The target is bis(5'-nucleosyl)-tetraphosphatase [asymmetrical] from Candidatus Liptonbacteria.

Target sequence: MTTQISAGIIIYRQTKDGIKFLLLYHGHNYWNFPKGKIEKDENTIETALREVYEETGLKKHYLELKKNFKTSERYIFKAREDESKIFKIVTFYLAKTSNPIIKVSKEHLGYGWFSFSEAIKILFRYKGTAEIIKKAYYLIRKESYLTKHTEKQKQFYPHPHHFLTPPLKKTSPENN

Starting nanobody, numbered sequentially along the chain: EVQLVESGGGLVQAGGSLRLSCVASGINANVNYMAWYRQPPGNERDWVATIVEDIKFYADSVKGRFTVSRDNAKNTLYLQMNSLEPEDTATYYCWDIVRKIWGQGTLVTVSS

In silico complex, binder last:
């Protein structure tokens, strides 16, 4: 039995049109959060920050990590070679960014900033991932309510939204 | 270099209990991503339990009887084994999932 550990960050920004989540496109109608496998001498937050930088160009100082969000998706499958069981655990953190500029790695075909309703439609076939973004959205809404009732509203400059990226192309979805 | 040392094994009667410990030592040692395996005499090494931070999994054969836990302050991984059966007789190993390091093992013998 082998355990594979991955970590990533759900990244969002606040816009005048509401909360937008970052999804990366892998081709074949597959979208996901930035994430990757843990490396030697890392913990899961170190892994998540490294993978975000590698896949999106966002450095740690552009990320406001949410201390009270850490959730995991887990599943079991059999390796084809020897039928041994594999546990896969993916831990997600949550971060707000004020920097909407994304430089996708060559491994990704594109990216997009999506509203919650758009992201749920894209992630619909990935039940665990959809549940994780729901938890993230709930926390973001709860914090937004509390902030507006305890602090004065800050002036906010609009950010450039994104590069021209092909819209979602519907094909067969794949699971990670 | 991180090293793992198991302890707490021994001879116990069926129905009894034991607590195994695995101490991690060395530069940057931790017990955040760990597993327990066991090797019955003459058999291959079998998975027993996994702990990834606070998330725990168990093999079906030990579920409800064994509990994995950790104490970060002591860099120690534990396996509480209750309701022991003769089939639980094995050498028990801790495994660091990220560093891919085995401990040396501790023998548990469960007598009828």
């Amino acid at each position: 039995m082998t355990t594979q550990i991955s970590a990533g960050i759900i990244i969002y920004r606040q816009t005048k049109d509401g909360i937008k989540f970052l999804l990366l496109y892998h081709g074949h109608n597959y979208w996901n959060f930035p994430k990757g496998k843990i490396e030697k001498d890392e913990n899961t937050i170190e892994t998540a920050l490294r993978e975000v930088y590698e896949e999106t160009g966002l450095k740690k100082h552009y990320l406001e990590l949410k201390k009270n969000f850490k959730t995991s998706e887990r599943y079991i499958f059999k390796a084809r070679e020897d039928e041994s069981k594999i546990f896969k655990i993916v831990t997600f953190y949550l971060a707000k960014t004020s920097n909407p500029i994304i430089k996708v790695s060559k491994e990704h075909l594109g990216y997009g900033w999506f509203s919650f309703s758009e992201a749920i439609k894209i992630l619909f076939r990935y039940k665990g991932t959809a549940e994780i973004i729901k938890k993230a959205y709930y926390l973001i809404r709860k914090e937004s309510y509390l902030t507006k009732h305890t602090e004065k509203q800050k002036q906010f400059y609009p950010h450039p939204h994104h590069f021209l990226t092909p819209p979602l192309k519907k094909t067969s979805p794949e699971n990670n | 270099e991180v090293q793992l040392v198991e302890s707490g094994g021994g001879l116990v009667q069926a129905g009894g209990s034991l607590r195994l410990s695995c101490v991690a030592s060395g530069i940057n040692a931790n017990v955040n991503y760990m597993a327990w395996y066991r090797q019955p005499p003459g058999n291959e090494r079998d998975w027993v339990a996994t702990i990834v931070e606070d998330i725990k999994f168990y093999a079906d054969s030990v579920k409800g009887r064994f509990t994995v836990s950790r104490d970060n302050a002591k860099n120690t991984l534990y396996l509480q084994m209750n309701s022991l059966e003769p089939e639980d007789t094995a050498t028990y190993y801790c495994w660091d999932i990220v560093r891919k390091i085995w401990g040396q093992g501790t023998l548990v013998t469960v007598s009828s």

Every structure and effect on binding here is a computed prediction, presumably a reasonable guess but never a measurement.

The first candidate is Y33W/I55Y, which enlarges one side chain in the nanobody's CDR1 and one in CDR2. The starting design has no reliable placement on the target, so neither old residue has contacts to describe. The pair scores below the start and is dropped. Its placement is also uncertain, leaving the result unexplained.

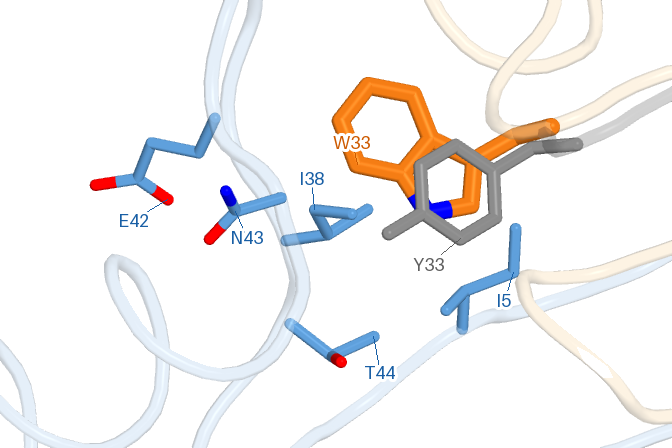
Y33W near target I5, I38 and N43, with the old side chain in gray, the new one in orange and the target in blue. Only one of the repeated predictions is pictured each time, with dashes for its possible hydrogen bonds; the text counts only contacts that most of the models share.

V98R replaces a small CDR3 valine, likewise without known contacts, with a long, positively charged arginine. It is expected to enhance affinity greatly and becomes the working design. The nanobody now settles into a defined position, with R98 lying against target I38 and K40 and hydrogen bonding to the backbone of target E42. Arginine probably suits this loop because it offers both a greasy stem and a polar tip.

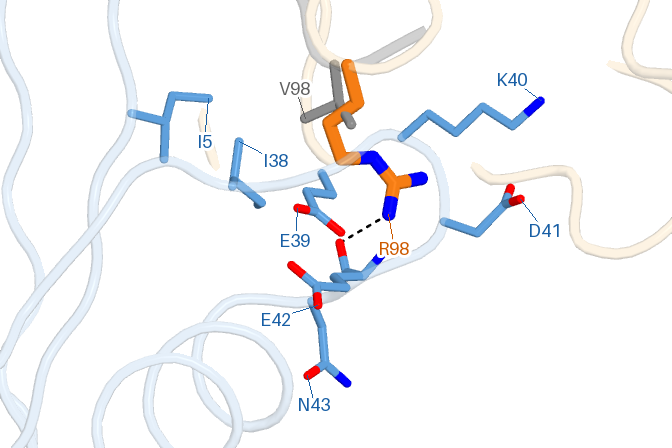
V98R beside the target loop from I38 to N43.

In CDR2, K56L changes a lysine that makes no consistent contact with the target. Predicted affinity is about the same, and the working design stands. Leucine finds no partner either. Nanobody Y33 loses its hydrogen bond to the backbone of target T44, apparently at little cost.

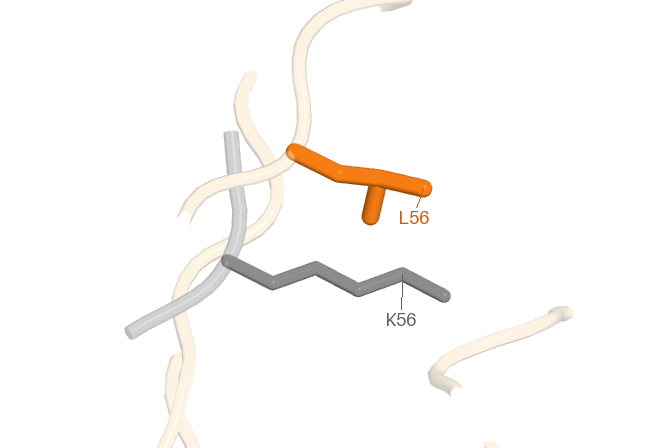
K56L, with no target residue close enough to draw.

Y33H/F57Y/R98G alters all three CDRs. Y33 rests against target I5, I38 and N43 and bonds to the T44 backbone, F57 covers target F87 and I89, and R98 holds the loop around target K40. This candidate scores far below the working design and no longer docks convincingly. Removing the arginine is a likely cause, though the other mutations may contribute.

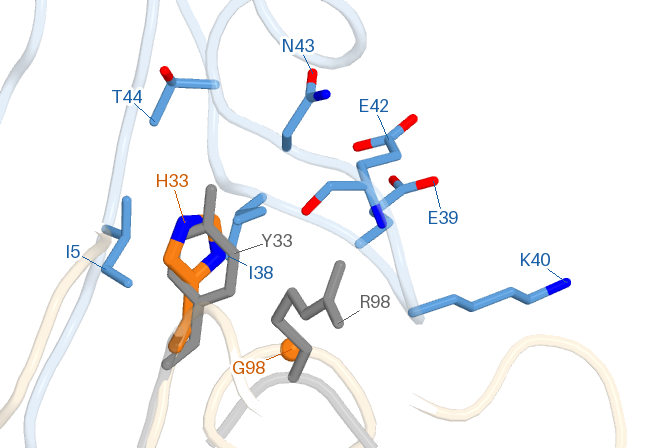
Y33H and R98G with target I5, I38, K40 and T44.

E53W puts tryptophan in place of a CDR2 glutamate that touches and hydrogen bonds to target T44 and forms a salt bridge with target K70. The swap is expected to reduce affinity sharply. No dependable binding position remains, plausibly because a bulky, neutral ring cannot replace the carboxylate's polar interactions.

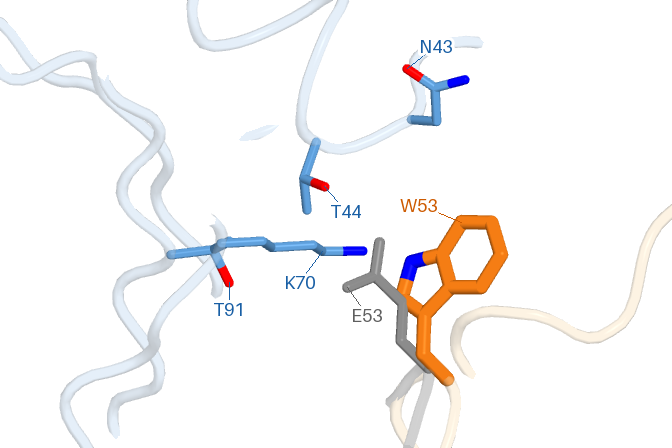
E53W laid onto the earlier design's pose, near target T44 and K70.

Next comes Y33F/T50I/V52T. Y33 sits against target I5, I38 and N43, while in CDR2, T50 grazes target T3 and V52 contacts target I5 and I89. The candidate scores about level with the working design and is not adopted. F33 keeps the ring's contacts and touches target T44 without the hydrogen bond. I50 reaches target F87, T52 only brushes valine's former partners, and nanobody D54 gains a salt bridge with target K70. The gains and losses may cancel.

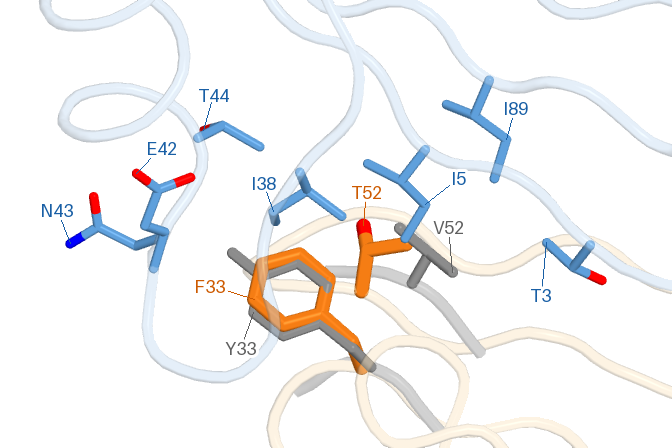
Y33F and V52T among target I5, I38, T44 and I89.

I55Q/K56L/Y58D changes three loosely engaged CDR2 residues. I55 skims target S72, R74 and I89, and the other two have no lasting contact. Together the mutations are expected to enhance affinity, and all three enter the working design. Q55 hydrogen bonds to target S72, while L56 and D58 find no steady partner and Y33 loses its bond to target T44. The new hydrogen bond is a plausible explanation, but this candidate alone cannot assign credit.

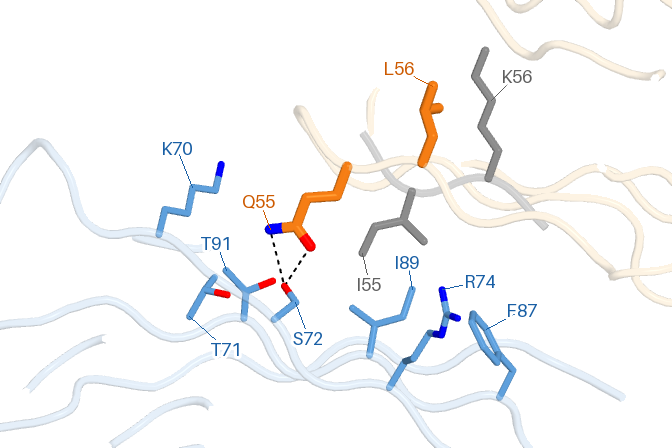
I55Q and K56L, with target S72, R74 and I89 in view.

F57Y/R98V adds a hydroxyl to the ring now lying against target R74, F87 and I89, and restores valine where arginine meets target I38, K40 and E42. The result scores far below the working design. Y57 keeps the same partners and V98 still touches target I38 and K40, but the bond to the E42 backbone disappears, as does Y33's contact with target N43. Given the earlier effect of V98R, losing arginine is the likelier cause.

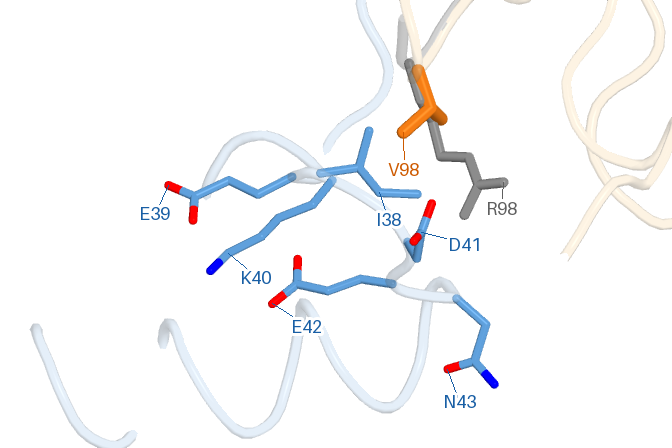
R98V next to target I38, K40 and E42.

D54N/R98K neutralizes a CDR2 aspartate that lightly touches target K70 and trades the arginine on the target's K40 loop for lysine. This pair is expected to reduce affinity. N54 has no steady contact, while K98 keeps the packing and bonds to the backbones of target K40 and E42. Neighboring nanobody R99, however, loses its salt bridge with target D41. That loss could be responsible, as could the missing negative charge near target K70.

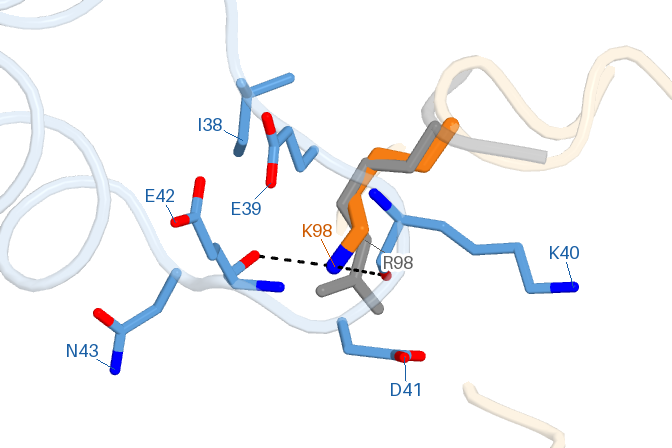
R98K alongside target K40, D41 and E42.

Y33I/V52A/Q55I replaces the ring on target I5, I38 and N43, the valine on target I5, and the glutamine bonded to target S72. It scores far below the working design, and the nanobody can no longer be placed with confidence. Shrinking two side chains around target I5 may leave that hydrophobic patch poorly covered, though the three effects are mixed.

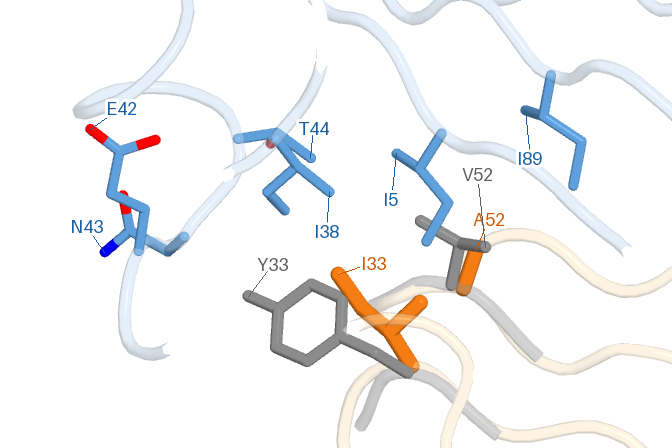
Y33I and V52A superimposed on the earlier design's pose, by target I5, I38 and I89.

Q55I on its own exchanges the glutamine bonded to target S72 for the original isoleucine. The mutation is expected to reduce affinity, so glutamine stays. I55 only grazes S72, and its side chain cannot hydrogen bond, which suggests that the polar contact is useful in this version of the nanobody.

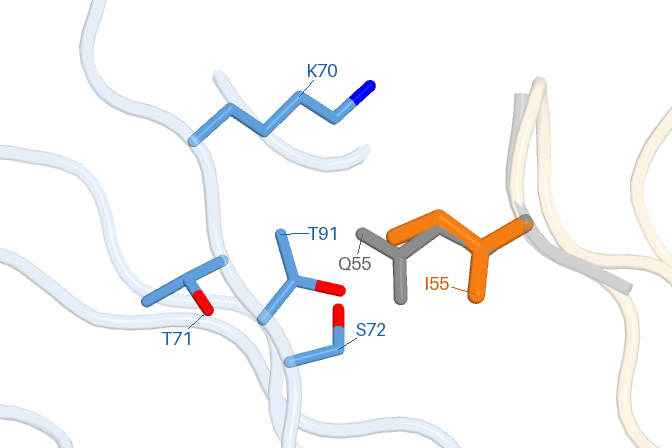
Q55I near target K70, T71, S72 and T91.

I97L/R98N/R99H rewrites a stretch of CDR3. I97 rests on target T3 and I5, R98 engages target I38, K40 and E42, and R99 touches target K40 and pairs with target D41. A large drop in affinity is predicted, although much of the contact survives. L97 keeps its partners, N98 bonds to the backbones of target D41 and E42, H99 hydrogen bonds to D41, and nanobody N28 now touches D41 too. The packing of position 98 on target I38 and the salt bridge are gone, however, and the new contacts seem to be poor substitutes.

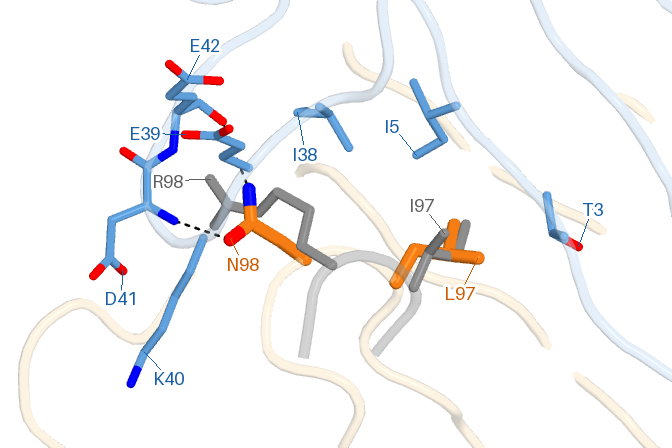
I97L and R98N with target T3, I5 and the loop from I38 to E42.

V52W places a large aromatic ring where valine meets target I5. It scores far below the working design, with no convincing docked arrangement. The space probably suits a compact side chain, which would also fit threonine being tolerated in an earlier combination.

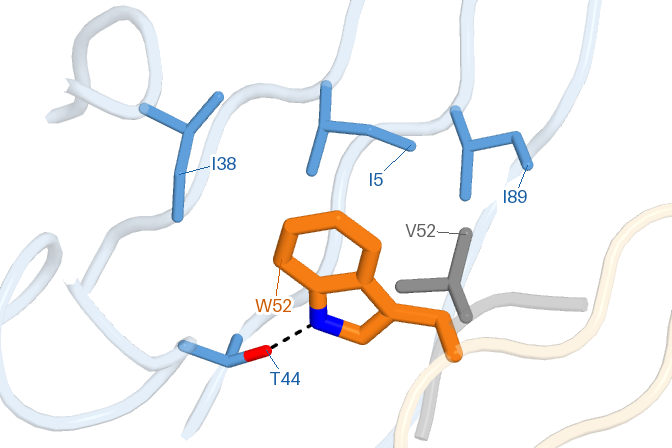
V52W amid target I5, I38, T44 and I89.

T50W/E53F/Q55N changes three CDR2 contacts: T50 with target I89, E53 with target T44 and K70, and Q55 with target S72. The combination is expected to reduce affinity greatly, and the complex loses its defined arrangement. As with E53W, replacing the carboxylate with a ring may be enough to explain this, though bulk at position 50 or the shorter amide at 55 could add to it.

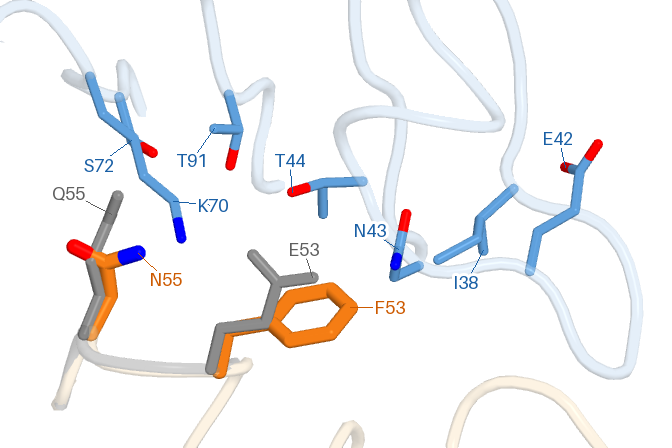
E53F and Q55N overlaid on the earlier design's pose, near target T44, K70 and S72.

Q55I/F57E replaces the glutamine bonded to target S72 and puts an acid where phenylalanine lies against target R74, F87 and I89. This candidate scores above the working design and takes its place. E57 forms a salt bridge with target R74 while still touching F87, and I55 settles against target R74 and I89. Nearby, T50 gains contacts with target T3 and F87, and V52 with target I89. In the nanobody framework, Y37 loses a hydrogen bond to target T3 and W47 leaves target F87. Since Q55I alone is unfavorable, the gain points to F57E, probably through charge pairing.

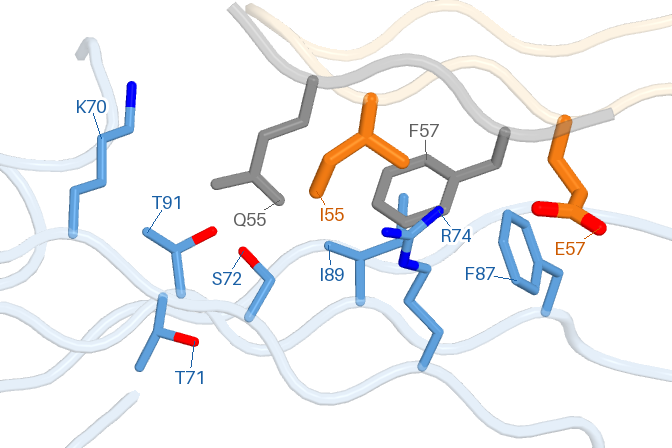
Q55I and F57E facing target S72, R74, F87 and I89.

E53K/R99I reverses the charge beside target T44 and K70 and removes the arginine paired with target D41. It is expected to reduce affinity severely and is set aside. No reliable placement survives. Both salt bridges are ruled out, and K53 may repel target K70, but the two mutations' shares cannot be separated.

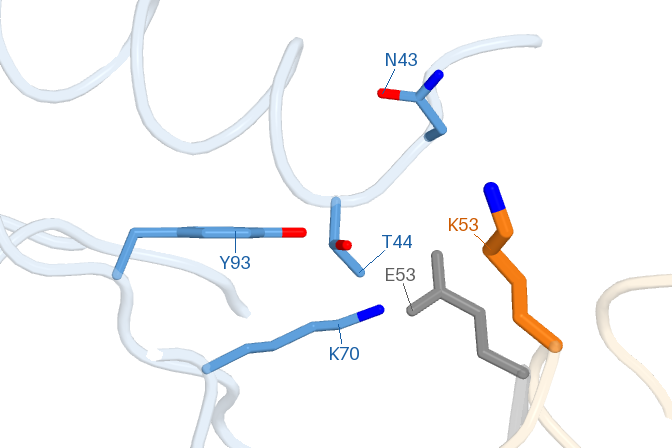
E53K close to target N43, T44, K70 and Y93.

The best design overall carries K56L/F57E/Y58D/V98R, with position 55 back at isoleucine. It scores far above the start and has a confidently predicted interface.

Final sequence: EVQLVESGGGLVQAGGSLRLSCVASGINANVNYMAWYRQPPGNERDWVATIVEDILEDADSVKGRFTVSRDNAKNTLYLQMNSLEPEDTATYYCWDIRRKIWGQGTLVTVSS

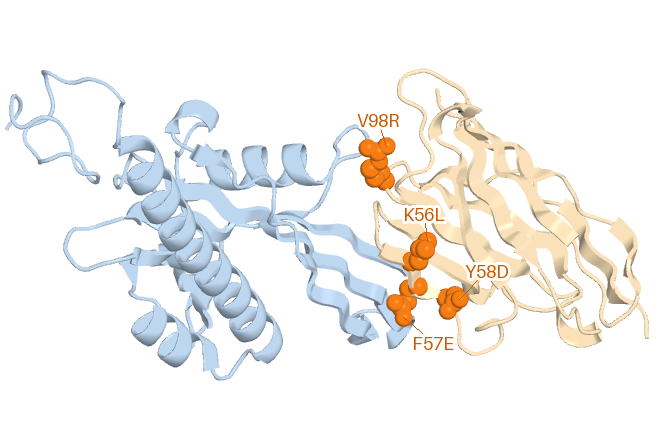
The final complex, with the target in pale blue, the nanobody in pale orange and side chains that differ from the start as orange spheres.

The predictions favor a binder that combines snug hydrophobic packing with well-placed charges. The clearest preference is for arginine at nanobody position 98, where it lies along target I38 and K40 and bonds to the loop's backbone. Around it, the favored charges complement the target's: E53 for target K70 and T44, E57 for target R74, and R99 for target D41, although R99 is only ever changed alongside other residues.

The packing centers on target I5, covered by an aromatic ring at nanobody position 33, a compact valine at 52 and isoleucine at 97. T50 meets target T3 and F87, and framework Y37 and W47 hold target M1. Position 55 depends on its surroundings: glutamine scores above isoleucine alongside F57, while isoleucine packs well alongside E57. L56 and D58 are carried along without any demonstrated contribution of their own.

The changes to avoid, by these predictions, are replacing R98, putting an aromatic or positive residue at 53, crowding position 52, and trimming the side chains that cover target I5.